Biochemist: The site on this subtilisin inhibitor domain-containing protein from Actinomycetota mixes exposed loop backbone, greasy side chains and charges of both signs. How does a 90-residue minibinder make up for the water it strips from such a surface?

The target is: MGFALLAAAIALAAPAQASDELRVTYWPEGRERDTVSRWTLRCSPAGGTLPRAAAACTRLDRMRAPFAPLRKDLACTEIYGGPQEAVVAGTYEGRRIWIKLTRRNGCEIARFERLRFLVPNFSSGDP

The starting binder is: MRIRVLLTPDPNDPSGKTARVTIIITRDDGTVATEIEYVKKKMSPEEQRAFVERIKALLRKNGVNARVTPQQADDGRPPIIILVLDPDDQ

Predicted complex (target, then binder):
Amino acid sequence: MGFALLAAAIALAAPAQASDELRVTYWPEGRERDTVSRWTLRCSPAGGTLPRAAAACTRLDRMRAPFAPLRKDLACTEIYGGPQEAVVAGTYEGRRIWIKLTRRNGCEIARFERLRFLVPNFSSGDP
Amino acid sequence: MRIRVLLTPDPNDPSGKTARVTIIITRDDGTVATEIEYVKKKMSPEEQRAFVERIKALLRKNGVNARVTPQQADDGRPPIIILVLDPDDQ
Repeated sequence: MGFALLAAAIALAAPAQASDELRVTYWPEGRERDTVSRWTLRCSPAGGTLPRAAAACTRLDRMRAPFAPLRKDLACTEIYGGPQEAVVAGTYEGRRIWIKLTRRNGCEIARFERLRFLVPNFSSGDP
Repeated sequence: MRIRVLLTPDPNDPSGKTARVTIIITRDDGTVATEIEYVKKKMSPEEQRAFVERIKALLRKNGVNARVTPQQADDGRPPIIILVLDPDDQ
């Protein structure tokens, strides 16, 4: 009597390769100071330490080129928005990402504001 | 050609609700044009559209065709103005 049990294929979902994995480093007082925060964000599927990661992934998916460099044909308002800096680095939609967010002029502030959902501890403070 | 956009307090508004926008246009031959416009720190959508049209008119007066993108700050700061210069404005 042979033992012929059908092995039920347990379809363990292969762990989804995180094709989207971002690390955010945030200096609320600028890089000269010791205060720093870090988060991770994964998409497809959503995960990581960033609060509301699923919403962040959806927000990114709706954006056109969220990590593109600033255009060179801009005239940016000469205004200081504070010492806050962040770096977003990793992989998104198969592309290597490295961007630096600052608040040193109007264009940098606008870019920072578009991506502030990646920086949950951000507080603008008084200008 | 270079354009600078400066944002400073309105010296004639003690309430602090308006700011002064200064646009400085320096051409390749060194000539300089300066335009000044006043803006509310908080604007309705209609007020934003009107402000954009005033800035565009000042730029056109100086031979500049550019897209004007105001961004209202959410902390009560004056609006941020970003000009995207049209390459054909040479």

Structural biologist: Every structure and binding outcome here is a computer prediction, not a measurement. Initially, binder strands 1 and 5 form backbone hydrogen bonds with the target loop from D73 to E78, while other binder residues reach the target's helical stretch from G106 to R116.

Biochemist: Take that binder as the current lead. How does D74→E + L83→Y compare?

Structural biologist: Loop residue D74 forms a salt bridge with target R116, near target E113. L83, on strand 5, packs against target A75 and pairs with its backbone. The variant is predicted to bind far more weakly. No reliable pose emerges, so neither change can be singled out.

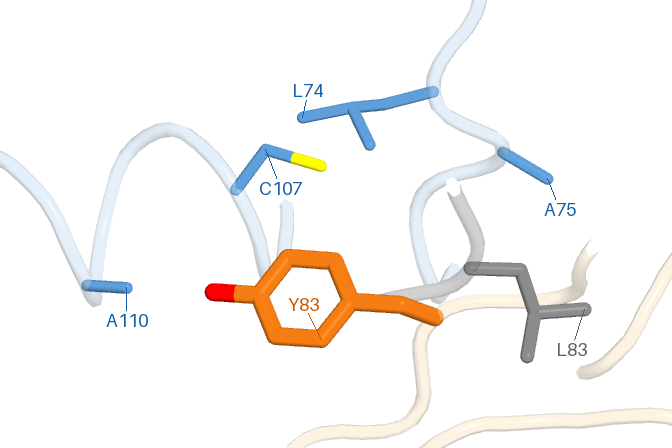
L83→Y near target L74, A75 and C107, with the old side chain gray, the new one orange and target residues blue. The close-ups each come from a single predicted structure, whose polar contacts are dashed; the text counts only contacts that most of the models share.

Biochemist: Is R4→Y + D75→E predicted to bind more tightly or more loosely?

Structural biologist: R4, on strand 1, makes a salt bridge to target E78, and loop residue D75 grazes target S124. Predicted binding is far looser, with no dependable pose. Tyrosine lacks arginine's charge, which may contribute.

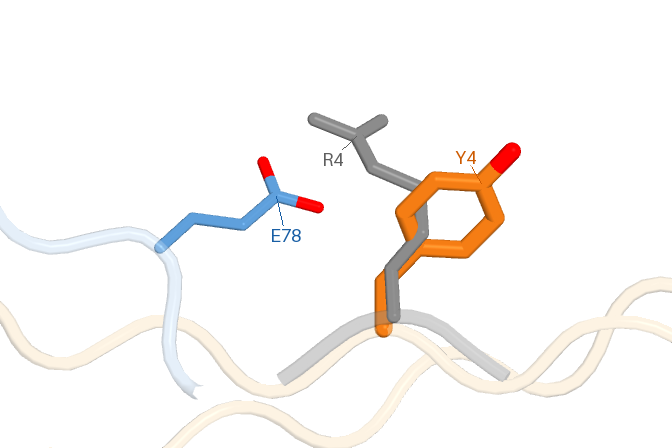
R4→Y beside target E78, with the variant laid onto the earlier pose.

Biochemist: Briefly, Q71→N + V84→D + L85→R and binding?

Structural biologist: Q71 on strand 4 touches target A110, V84 on strand 5 touches target L74, and loop residue L85 pairs with the backbone of target D73. Essentially no effect is predicted, so the current lead stays. D84 gains a salt bridge to target R71, perhaps offsetting the lost backbone bond and the loss of binder D74's bridge.

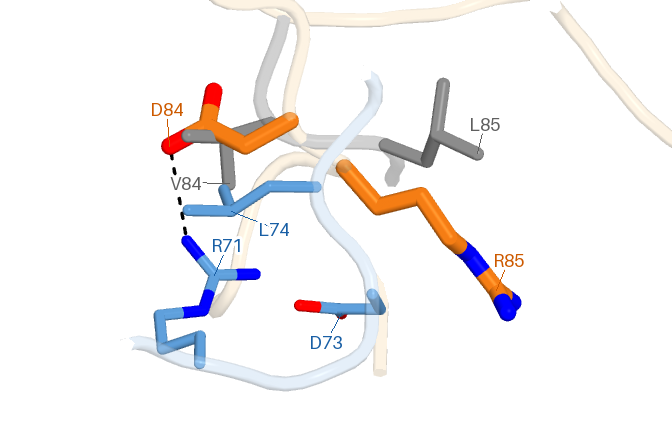
V84→D + L85→R near target R71, D73 and L74.

Biochemist: Is I81→E + L83→I expected to engage the target more strongly?

Structural biologist: These strand 5 residues pair with the backbone of target T77 and A75, respectively. No, far less strongly in the prediction, and without a trustworthy pose. A charge may be costly on this closely paired strand, though that change is not isolated.

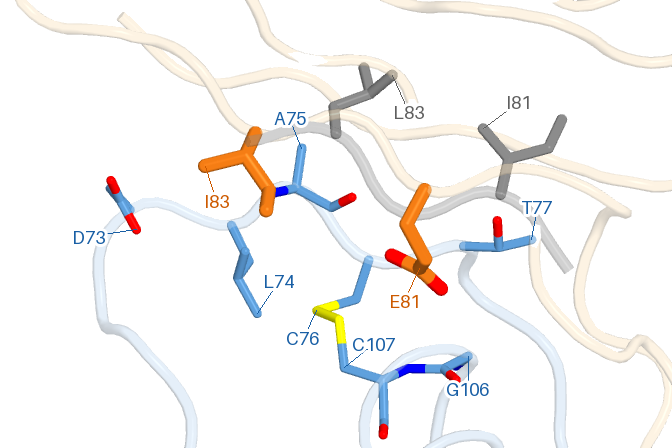
I81→E + L83→I laid onto the earlier pose, near target A75, T77 and C107.

Biochemist: Where does R4→I + D74→E + L85→I land?

Structural biologist: R4 and D74 bridge to target E78 and R116, and L85 pairs with target D73. Predicted binding lands far below the current lead. The pose is uncertain, but disturbing both charge pairs could be responsible.

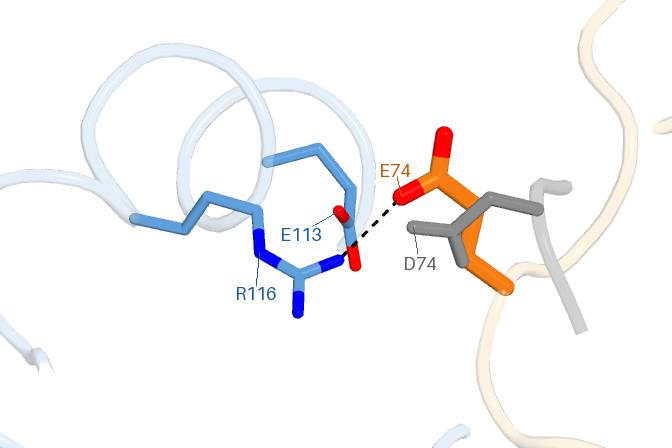
D74→E beside target E113 and R116.

Biochemist: Describe how V5→I + P79→L is predicted to bind.

Structural biologist: V5, on strand 1, touches target T77 and pairs with the backbone of target E78. P79, on strand 5, has no lasting contact. The variant is predicted to bind more tightly and becomes the current lead. I5 additionally reaches target A75 and C76, while L79 nestles among target T77, I79, G106 and I109.

The pose shifts too: binder I80 and I82 take over the backbone pairing with target T77 and A75. More buried nonpolar surface probably helps, and replacing proline restores a backbone NH that may suit the strand. The credit cannot be divided between the changes.

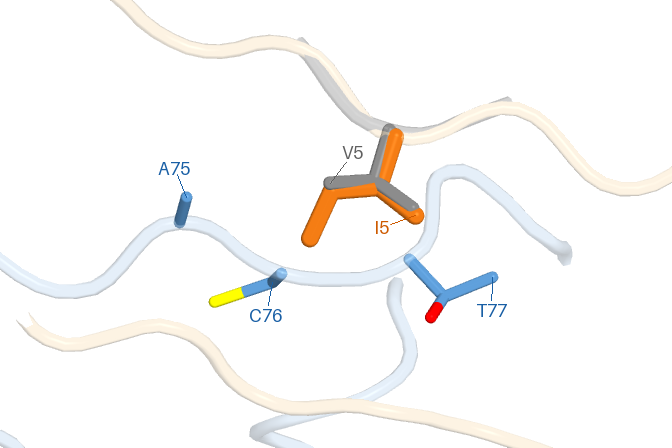
V5→I beside target A75, C76 and T77.

Biochemist: Is predicted binding tighter or looser with D75→Y + I81→Y?

Structural biologist: D75 now has no steady partner, while I81 rests against target L74 and C107. Looser, the prediction says. In a different pose, Y75 meets target E113 and R116, but Y81 only brushes target T77. The ring may fit poorly where isoleucine sits.

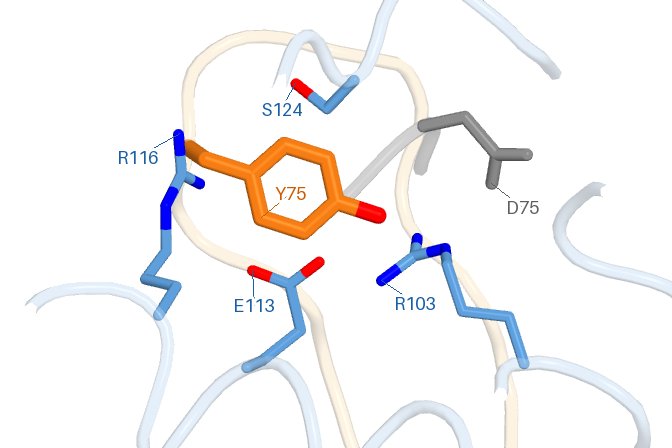
D75→Y near target E113 and R116, with the old binder laid onto the new pose.

Biochemist: What does D75→T + L79→K do to binding?

Structural biologist: D75 is free, and L79 covers the patch around target I79 and I109. The pair impairs predicted binding. The pose shifts and T75 touches target S124, but K79 finds no stable contact, plausibly because burying its charge there is costly.

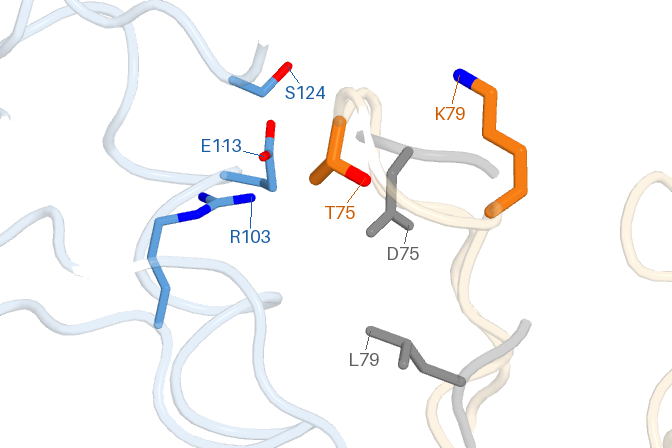
D75→T + L79→K with target R103, E113 and S124, the old binder laid onto the new pose.

Biochemist: Will I5→L + D74→S + I82→F strengthen the modelled engagement?

Structural biologist: I5 spans target A75 to T77, D74 bridges to target R116, and I82 pairs with target A75. No, it is expected to be much weaker. L5 loses target A75 and C76, and S74 hydrogen-bonds to target E113 but forfeits the bridge. F82 keeps its backbone bond and adds packing, so the other changes seem likelier causes.

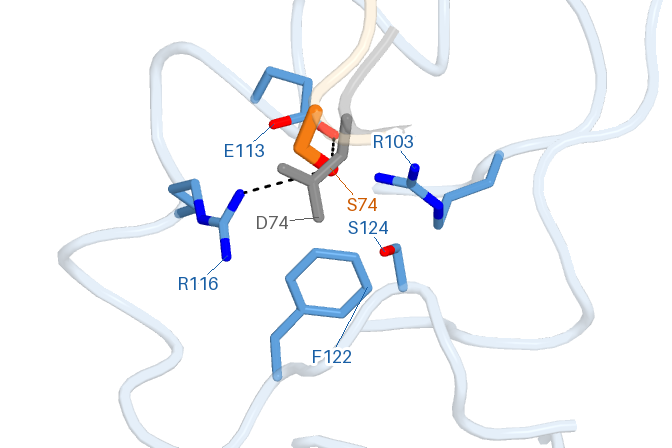
D74→S near target E113, R116 and S124.

Biochemist: Where does L6→F + A73→L + V84→P land?

Structural biologist: L6, on strand 1, lies against target E78. A73, on strand 4, scarcely reaches target I109 and E113, and V84 now has no steady contact. Predicted binding lands above the current lead, so all these changes carry forward. L73 packs against target I109, F6 stays on target E78, and P84 skims target D73. Leucine's longer hydrophobic reach is a plausible reason, though not an isolated one.

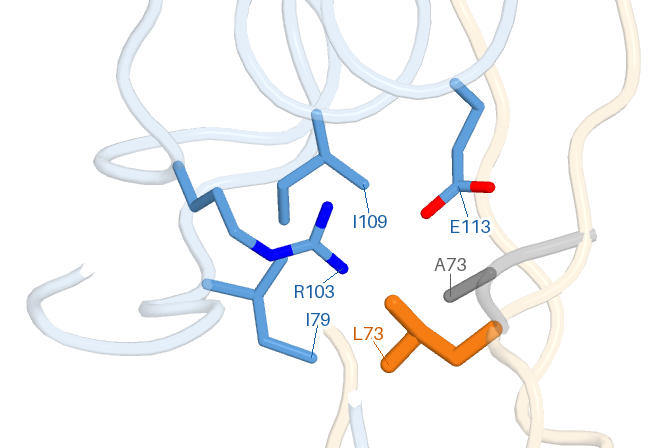
A73→L near target I79, I109 and E113.

Biochemist: How does L73→A + D74→E compare?

Structural biologist: L73 touches target I109, and D74 engages target R116 and S124. Modelled binding is far weaker. A73 loses its hold while E74 keeps aspartate's partners, which suggests lost packing matters, although glutamate's extra length may also cost something.

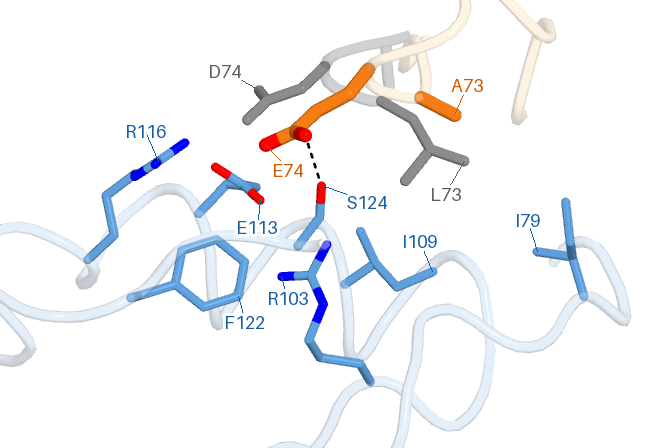
L73→A + D74→E near target I109, E113, R116 and S124.

Biochemist: Does Q72→F + D74→E tighten or loosen predicted binding?

Structural biologist: Q72, on strand 4, has no regular target partner, while D74 holds target R116 and S124. Computed binding is much looser. F72 finds no partner either. E74 keeps the bridge but loses target S124, and binder L73 leaves target I109. The longer acid may displace its neighbour.

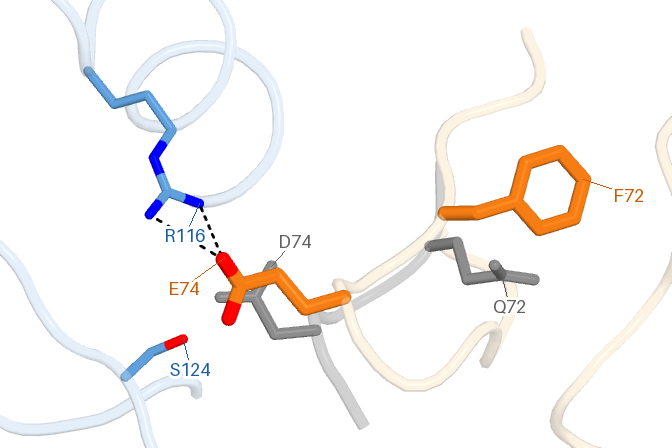
Q72→F + D74→E with target R116 and S124.

Biochemist: And the effect of L73→E + I82→A?

Structural biologist: L73 sits on target I109, and I82 pairs with target A75. Predicted binding is greatly impaired. Both contacts survive, but binder I5 loses target C76 and binder L79 loses target T77. A carboxylate beside a greasy residue, or alanine's weaker preference for strands, could explain it.

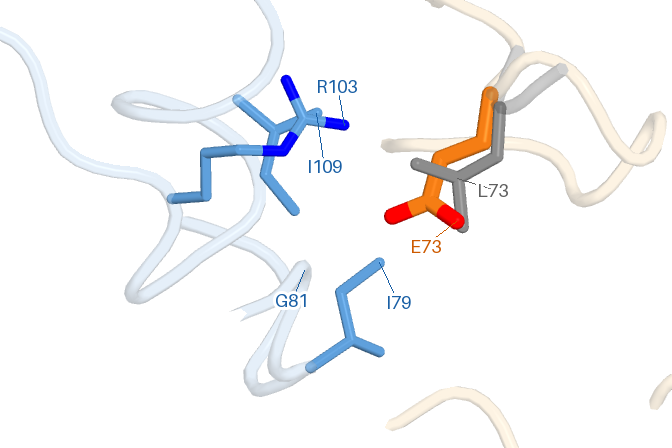
L73→E near target I79, R103 and I109.

Biochemist: Is I3→R + R77→V + I80→N predicted to bind more strongly?

Structural biologist: I3, on strand 1, touches target A75. On strand 5, R77 grazes target I79 and I80 pairs with target T77. No, far less strongly by prediction. With no credible pose, contacts cannot explain why.

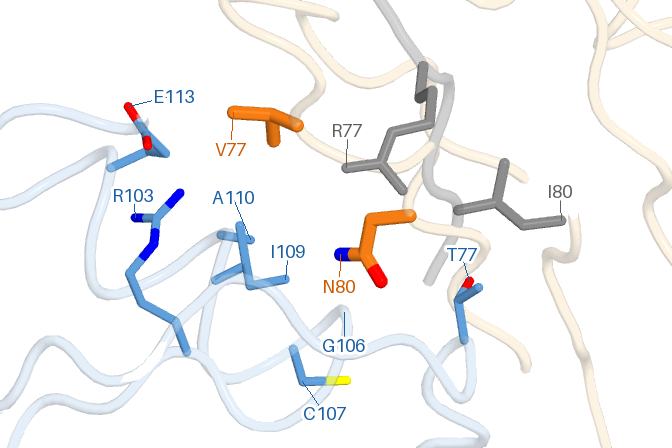
R77→V + I80→N with target T77, G106 and I109.

Biochemist: Where does Q71→S + R77→L stand?

Structural biologist: Q71 lies against target A110 and E113, while R77 just reaches target I79. Far below the current lead in predicted binding. L77 packs against target I79, but S71 loses contact and binder L79 slips off target T77. Serine may be too short, though an earlier trial tolerates looser contact there with asparagine.

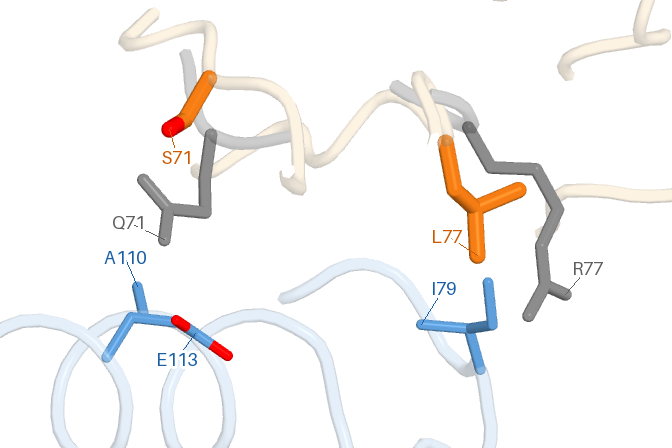
Q71→S + R77→L near target I79, A110 and E113.

Biochemist: Describe the binding of I3→V + R4→Y + L79→N.

Structural biologist: I3 touches target A75, R4 bridges to target E78, and L79 covers target T77, I79 and I109. The variant is predicted to bind more weakly. V3 keeps its contact, Y4 has none, and N79 hydrogen-bonds to target T77 and G106. Those bonds apparently cannot repay the lost bridge, reduced hydrophobic packing and loss of binder I80's backbone pairing.

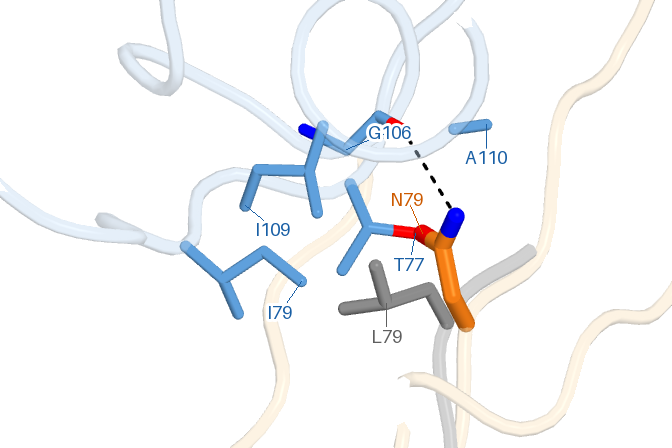
L79→N among target T77, I79, G106 and I109.

Biochemist: Is modelled binding tighter or looser with I3→A + R4→W + F6→R?

Structural biologist: I3 meets target A75, and both R4 and F6 meet target E78. Much looser in the prediction, with no settled pose. Trimming I3 while removing R4's charge may undermine strand 1's grip.

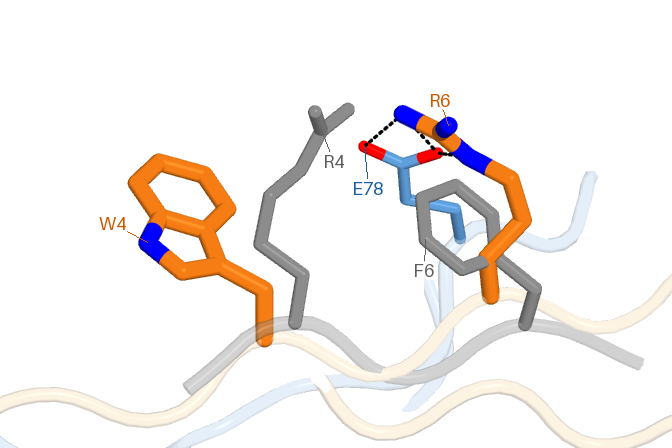
R4→W + F6→R beside target E78.

Biochemist: Briefly, F6→R + L7→I?

Structural biologist: F6 lies on target E78, and its strand neighbour L7 on target I79. Predicted binding is about the same, so neither change is kept. R6 adds a salt bridge to target E78, and I7 moves to target T77. The new charge pair may only repay the cost of shedding water.

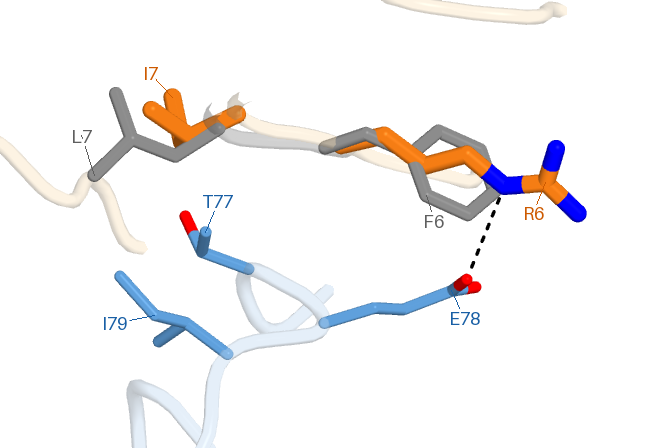
F6→R + L7→I near target T77, E78 and I79.

Biochemist: Is R4→T + I5→V + I80→E expected to engage more strongly?

Structural biologist: R4 bridges to target E78, I5 spans target A75 to T77, and I80 pairs with target T77. No, computed binding is far weaker, and the pose is unresolved. Losing the bridge, shrinking I5 and charging strand 5 could each contribute.

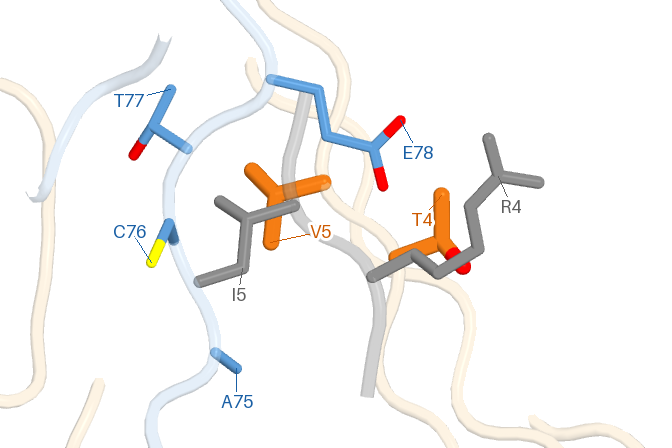
R4→T + I5→V laid onto the earlier pose, beside target A75, C76, T77 and E78.

Biochemist: Which design is best overall?

Structural biologist: The one carrying V5→I + L6→F + A73→L + P79→L + V84→P. It is predicted to bind far better than the start, with a confidently modelled interface.

Its sequence is: MRIRIFLTPDPNDPSGKTARVTIIITRDDGTVATEIEYVKKKMSPEEQRAFVERIKALLRKNGVNARVTPQQLDDGRPLIIILPLDPDDQ

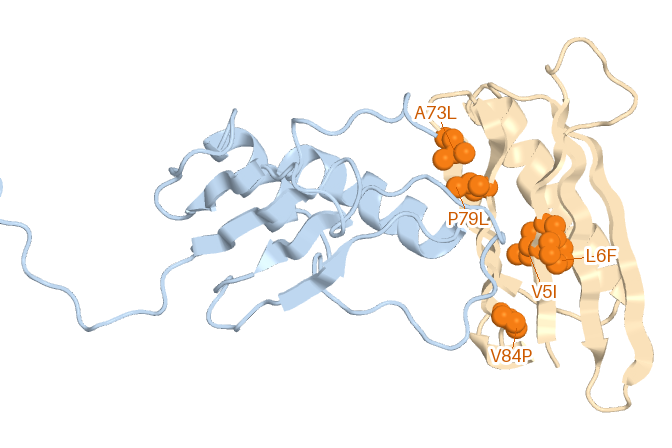
The final complex, with the target pale blue, the binder pale orange and side chains that differ from the start as orange spheres.

Biochemist: So what does this target want from a binder?

Structural biologist: The predictions favor strands that pair with the target loop, through the backbones of binder I5, I80 and I82, surrounded by aliphatic side chains. Binder I5 covers target A75 to T77, binder L73 and L79 share target I109, and binder I81 meets target L74 and C107. They also favor arginine at binder position 4 for target E78, and aspartate at 74 for target R116 and S124. Binder positions 6 and 84 appear more permissive.

Because every trial combines changes, the warnings are inferences. The predictions argue against replacing binder R4 or D74, even the latter with glutamate, against shrinking binder L73, and against charged or polar side chains at binder positions 73, 79, 80 and 81.